# Tuning a minibinder against a STAS/SEC14 domain protein

The target is a STAS/SEC14 domain-containing protein from Cytophagales, possibly just one domain of it: MNQISEIKGKSLLREKNLEVTYDPDTNILFCRWIGFQNKEKIMTSGKKILELFKQQKNCAKILNDNREVTGPWQDAAEWTAKEWFPQMEKAGLKHFAWIFSDNIFAELSAKSAQPSSDIVTTFKSFNEAVEWLNSKP

The starting binder has 76 residues: DYERMRRILREYFRRFLRARRRGDDEGVEEAIEELYDALEFLLYEYNKAKRRGDTEGARRLKELIVELVDFIREHI

The two are predicted to dock like this:
């Protein structure tokens, strides 16, 4: 059983709905989404992630952790897929590990938010996601 | 998937009731928005199932919609 409480790295954002941490040893940007999300929160927070991602030299890897997301966010899925992901890819994102929520409404929202590119791989556990990202350049 | 949806709806009901009991106004507002977002999702899926002739899927989704609407009427 792996514990995530001690991510080595710099806390870049700590808000009620989102925590972002960067580990310069692995070059992984960790995005932990928490609780209620709606379209406004997702767009606002997504733009913050983009700016933080651009500030990290040589970062191409994101671990996106939705395990604590509780509600449906289907109305943000199109923006995420067609605007956010392309902007992230233009900024250098190459590998996106997505841990889905066990909440079926949130899970289905995330499935609808997939980009047309192949940068996303999904996982059920944090350890598998981290191992996968660490196997990438 | 319908049993997973029913389980999550009942978790939403409990979160709403807990927030109201504790006087957590922000939590109540978020829980209400979650309930209405779930209703819109279920209605969208229900209409899709009807259009494609999935009678059993539509029936199961209608059961979830009724349970959710009953909760809203009783408590909100």

The site centers on the target's hydrophobic I104, F105 and L108, on a helix preceded by D102 and N103. Target loops contribute T70, G71, P72 and F36, with K16 offering a positive charge. The binder meets this surface with its first two helices.

All structures and binding effects described here are computed, not measured. Each variant is compared with its parent sequence, the best design so far, and mutations always refer to the binder.

## Around the hydrophobic helix

Y12E+E45A+T55R ranks far worse than the start. In the parent, Y12 on helix 1 lies against target G71 and F105 and hydrogen-bonds to N103, while the binder's E45 (helix 2) and T55 (helix 3) have no stable target partner. The variant cannot be placed reliably on the target, and no single mutation can be blamed.

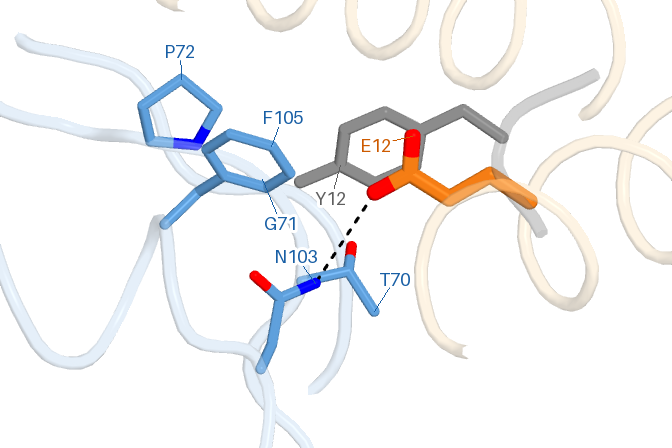
Y12E near target G71, N103 and F105, with the old side chain gray, the new one orange and target residues blue. Each close-up shows one of several predicted models, with close polar atoms joined by dashes; some don't hold up in repeat predictions, and the text doesn't count them.

R4V+F41M is predicted to be harmless, but offers no gain and is not kept. On helix 1, valine retains arginine's contact with target I104 but gives up its salt bridge to E107 and hydrogen bond to the D102 backbone. On helix 2, methionine covers target F105 and L108 as phenylalanine does, and also reaches P72 and Q74. The effects could be small, or could cancel.

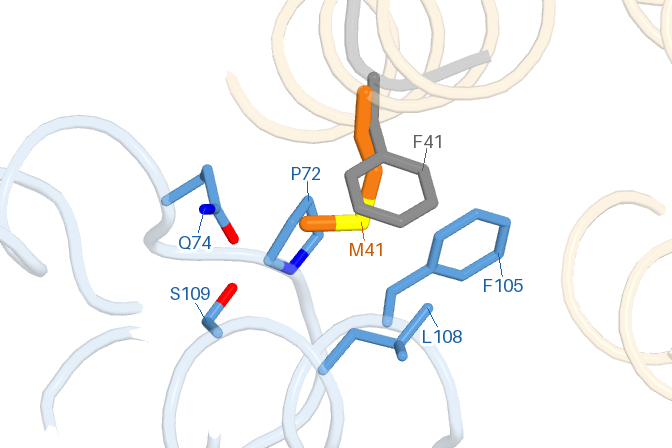
F41M among target P72, Q74, F105 and L108.

With D1I, computed binding goes up. The N-terminal aspartate only grazes target I104, whereas isoleucine packs against it. A nonpolar side chain is plausibly the better neighbor here, since it covers hydrophobic surface without drawing a charge out of water. D1I joins the parent sequence.

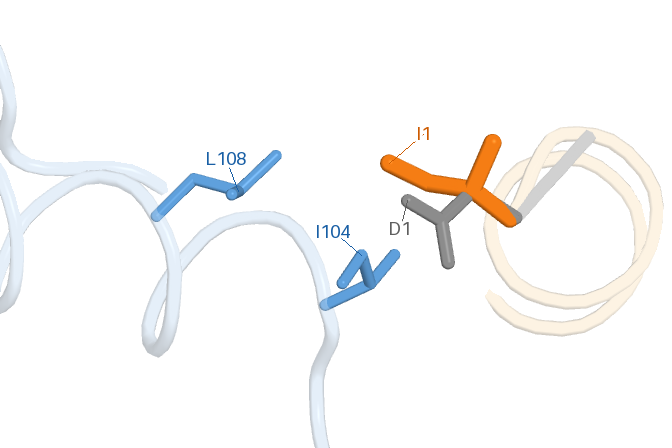
D1I beside target I104 and L108.

R4V+M5F is far less likely to bind, by the model. The parent's R4 engages target D102, I104 and E107, and its helix 1 neighbor M5 rests on target I104 and F105. No dependable complex emerges for the variant. Since R4V is tolerated alongside F41M, suspicion falls on M5F: a rigid ring may not fit where flexible methionine does.

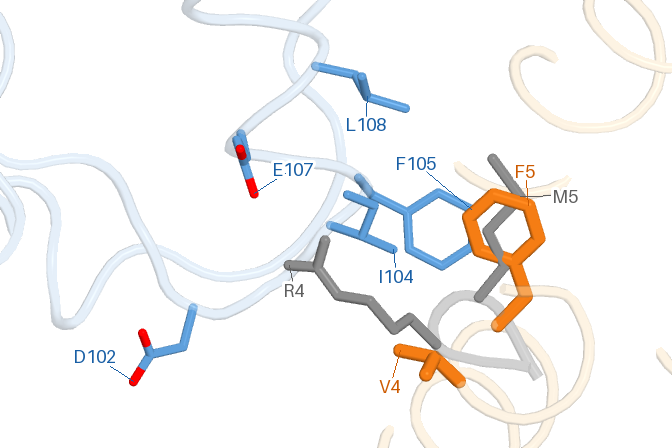
M5F and R4V with target D102, I104, F105 and E107.

## The F36 and T70 loops

E33Q is superior by the score. Both side chains reach from helix 2 to target F36, but glutamine lacks the hydrogen bond to target N38. The binder's Y12 also picks up target P72. Shedding a charge beside an aromatic ring, on an already acidic helix, may be worth more than that bond. E33Q is carried forward.

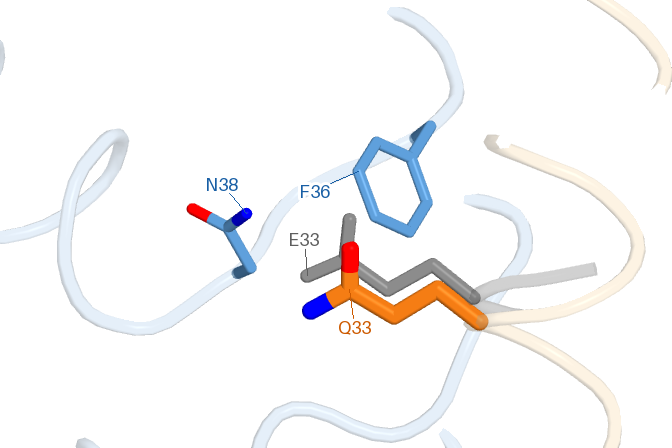
E33Q next to target F36 and N38.

One position along, E34V ranks worse. Valine still meets target F36 but cannot make glutamate's hydrogen bond to T70. The binder also loses contacts from R15 to target T70, E30 to target K16 and Y12 to target P72, although its F41 gains P72. The disturbance seems to spread beyond one bond.

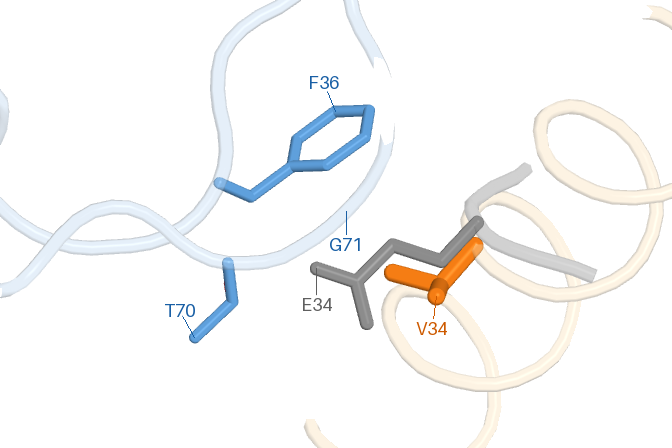
E34V with target F36, T70 and G71.

E34H is predicted to be very harmful. Histidine touches target F36 and T70, but the hydrogen bond is again missing, as are binder R15's contact with T70 and binder E30's salt bridge. The ring may be too bulky to sit comfortably between these loops. The parent keeps E34.

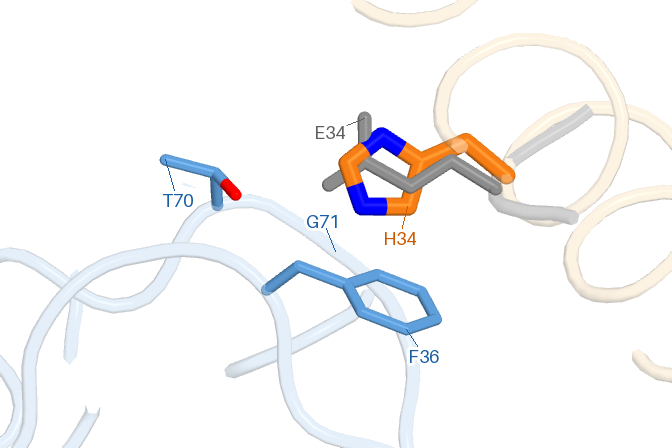
E34H with target F36, T70 and G71.

Computed binding drops sharply with Y12A. In this parent, tyrosine lies against target T70, P72 and F105 and hydrogen-bonds to N103 and the T70 backbone. Alanine holds none of these, and binder E34 shifts its hydrogen bond from target T70 to the G71 backbone. In this background, at least, tyrosine appears to be a useful bridge between loop and helix.

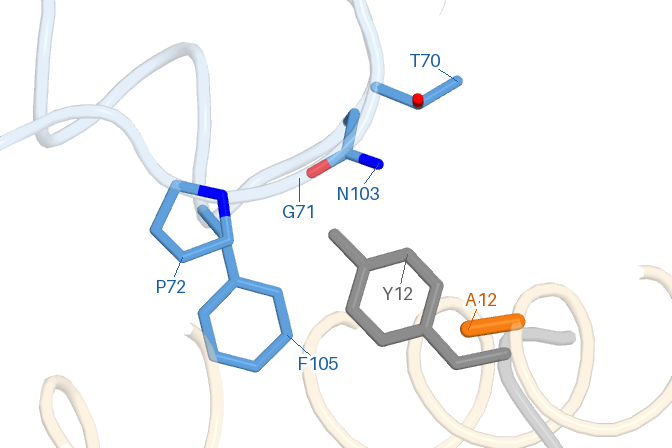
Y12A facing target T70, P72, N103 and F105.

## The flanks at K16 and Q74

E30K+F41M is inferior by the score. On helix 2, E30 pairs with target K16 and leans on F36; lysine loses the pairing and hardly reaches the ring. Binder E26 loses its own bridge to K16, while M41 adds target P72 and S109 to phenylalanine's contacts. Given the earlier tolerance of F41M, charge repulsion is the likelier cause, though the pair does not isolate it.

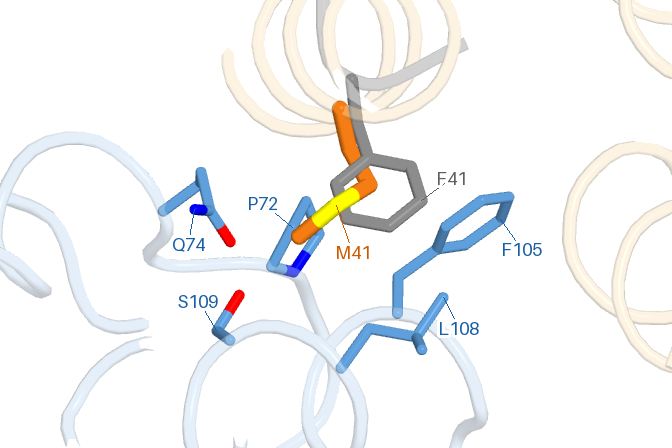
F41M with target P72, Q74, F105, L108 and S109.

Y44F leaves the ranking about level. This helix 2 tyrosine only brushes target Q74, and phenylalanine makes no lasting contact, so the hydroxyl seems to matter little. Y44 stays.

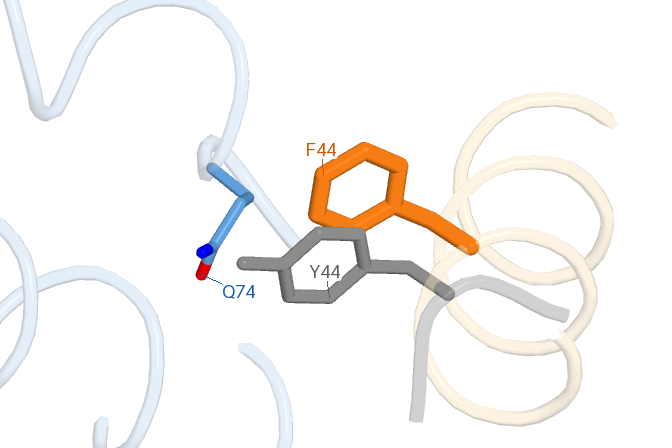
Y44F near target Q74.

E30D ranks far worse. Aspartate preserves the charge but is one methylene shorter: the salt bridge to target K16 disappears, leaving only glancing contact with target F36 and K41. Reach apparently matters as well as charge.

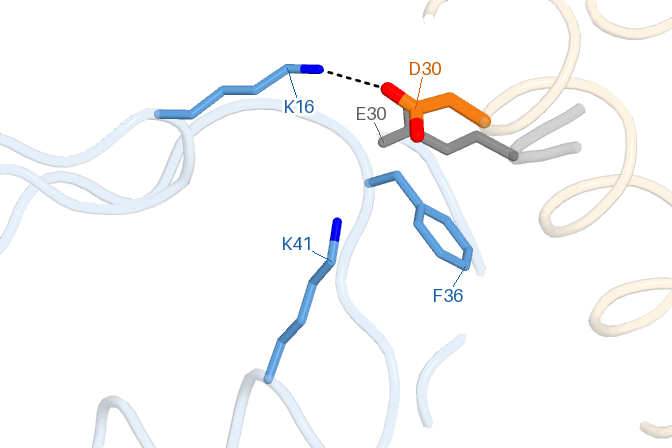
E30D with target K16, F36 and K41.

By the model, E30L is much less likely to bind. Leucine maintains the packing on target F36 but cannot pair with K16, and binder Y12 and R15 each lose a loop contact. Together, the three substitutions suggest that position 30 needs both length and negative charge, so glutamate remains.

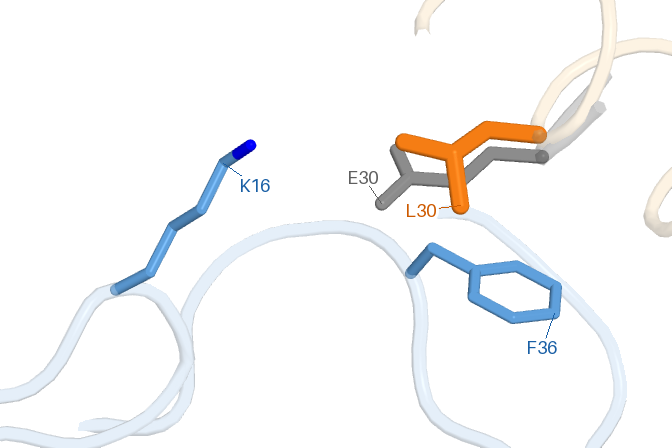
E30L beside target K16 and F36.

## Across the middle, from F105 to F36

A38T is predicted to be helpful. Alanine on helix 2 scarcely reaches target P72, while threonine settles against F105. Binder I1 gains target L108 and binder F41 gains P72, although the binder's L9, Y12 and D37 each lose a contact. A slightly larger side chain may fill spare room and adjust how the helices sit. A38T enters the parent sequence.

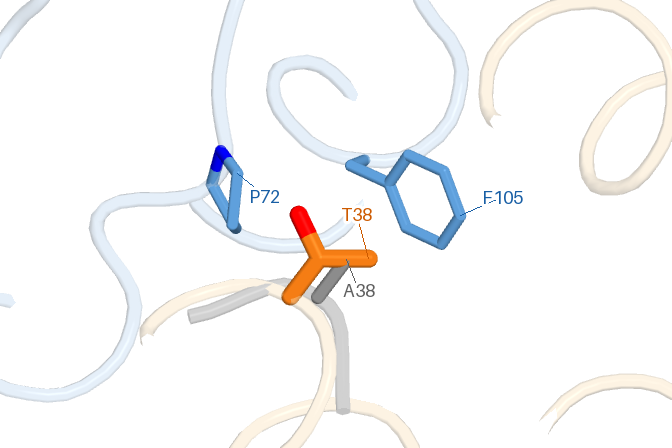
A38T with target P72 and F105.

M5P+R15K sends computed binding far down. Proline still contacts target I104 and F105, and lysine, like arginine, only skims T70. However, binder I1 lets go of target I104 and L108, and binder R4 loses its hydrogen bond to D102. Proline has no backbone NH and may distort the start of helix 1, though R15K cannot be cleared.

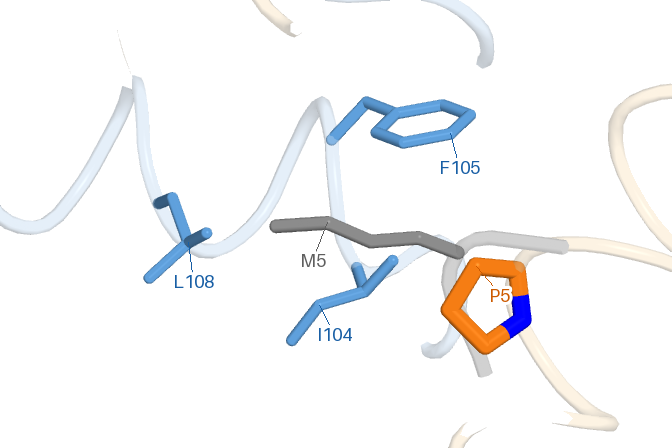
M5P near target I104, F105 and L108.

Q33L is about equal by the score and is not adopted. Leucine rests on target F36 just as glutamine does, consistent with the idea that position 33 benefits from being uncharged.

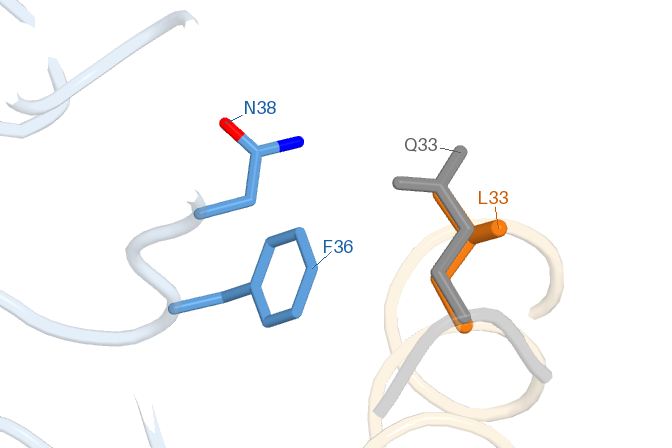
Q33L next to target F36 and N38.

I8T+Y12E ranks better. On helix 1, threonine keeps isoleucine's contacts with target I104 and F105 but drops N103. Glutamate loses tyrosine's hydrogen bonds and is left just grazing F105. Elsewhere, binder E30 gains a salt bridge to target K41, binder D37 regains P72, and binder L42 leaves F105.

These contacts do not readily explain the gain. Both earlier variants lacking Y12 fare very badly, so its role probably depends on context, perhaps on T8 or T38. Both mutations are carried forward.

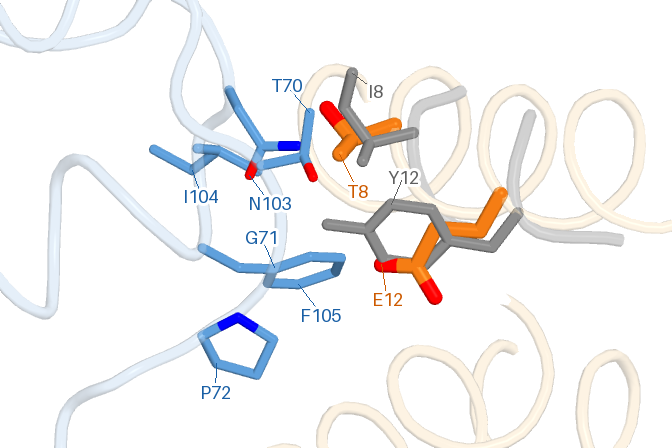
I8T and Y12E with target T70, N103, I104 and F105.

## The stretch from T70 to D75

E34S+F41L makes little difference to computed binding. Serine gives up glutamate's hydrogen bonds to target T70 and G71, and leucine keeps Q74, F105 and L108 while losing P72. Binder E30 switches from target K41 to K16. The hydrogen bonds at position 34 thus look dispensable here, and valine and histidine may suffer more from their shapes. The parent is unchanged.

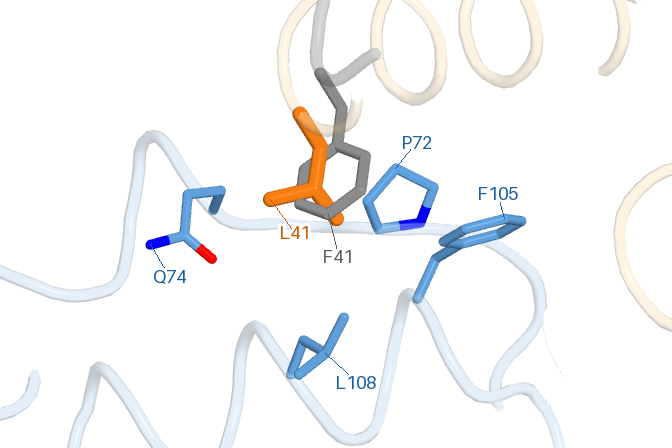
F41L among target P72, Q74, F105 and L108.

D37A+E40K+Y46H, all on helix 2, is more likely to bind, by the model. Alanine keeps aspartate's contact with target P72 and adds F36. Binder E40 has no steady partner, but lysine forms a salt bridge with target D75. Position 46 stays off the interface. Less charge against a nonpolar surface and a new ion pair are both plausible contributors, though neither is isolated. All three mutations are kept.

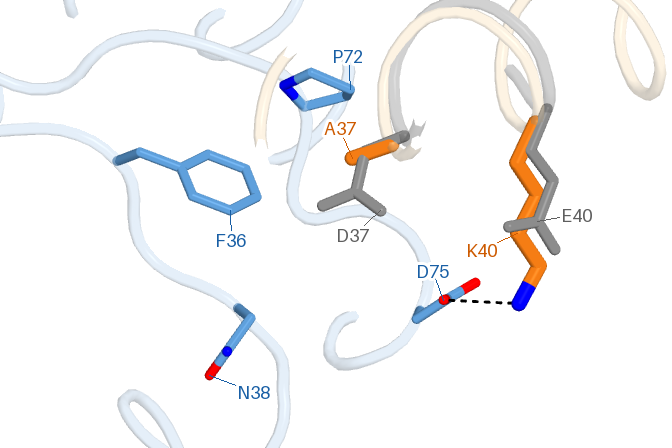
D37A and E40K with target F36, P72 and D75.

## The whole interface

The best design carries D1I+I8T+Y12E+E33Q+D37A+A38T+E40K+Y46H. It ranks far better than the start, and its interface is predicted with confidence.

Its sequence is: IYERMRRTLREEFRRFLRARRRGDDEGVEEAIQELYATLKFLLYEHNKAKRRGDTEGARRLKELIVELVDFIREHI

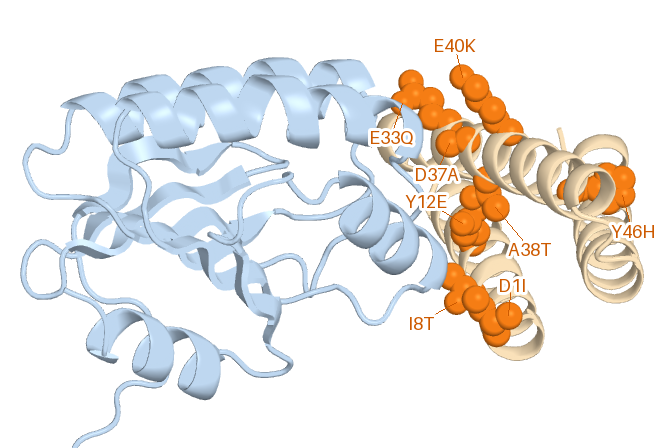
The final complex, with the target pale blue, the binder pale orange and side chains that differ from the start as orange spheres.

The predictions favor largely nonpolar cover over target I104, F105 and L108: isoleucine at binder position 1, methionine at 5, compact threonines at 8 and 38, and a sizable hydrophobic residue at 41. Against target F36 and P72, they favor uncharged residues, with glutamine or leucine at binder position 33 and, less certainly, alanine at 37.

Around this core, the favored design complements the target's charges. The clearest preference is for glutamate at binder position 30, within reach of target K16 or K41. The binder's E26, R4 and K40 pair with target K16, E107 and D75, respectively, though their separate value is unproven. Binder position 34 suits glutamate, or serine in combination with F41L.

The predictions argue against shortening, neutralizing or reversing the charged side chain at binder position 30, against valine or histidine at 34, and probably against phenylalanine or proline at 5. Replacing Y12 calls for care, since it is favored only as Y12E together with I8T, in a parent that already has T38.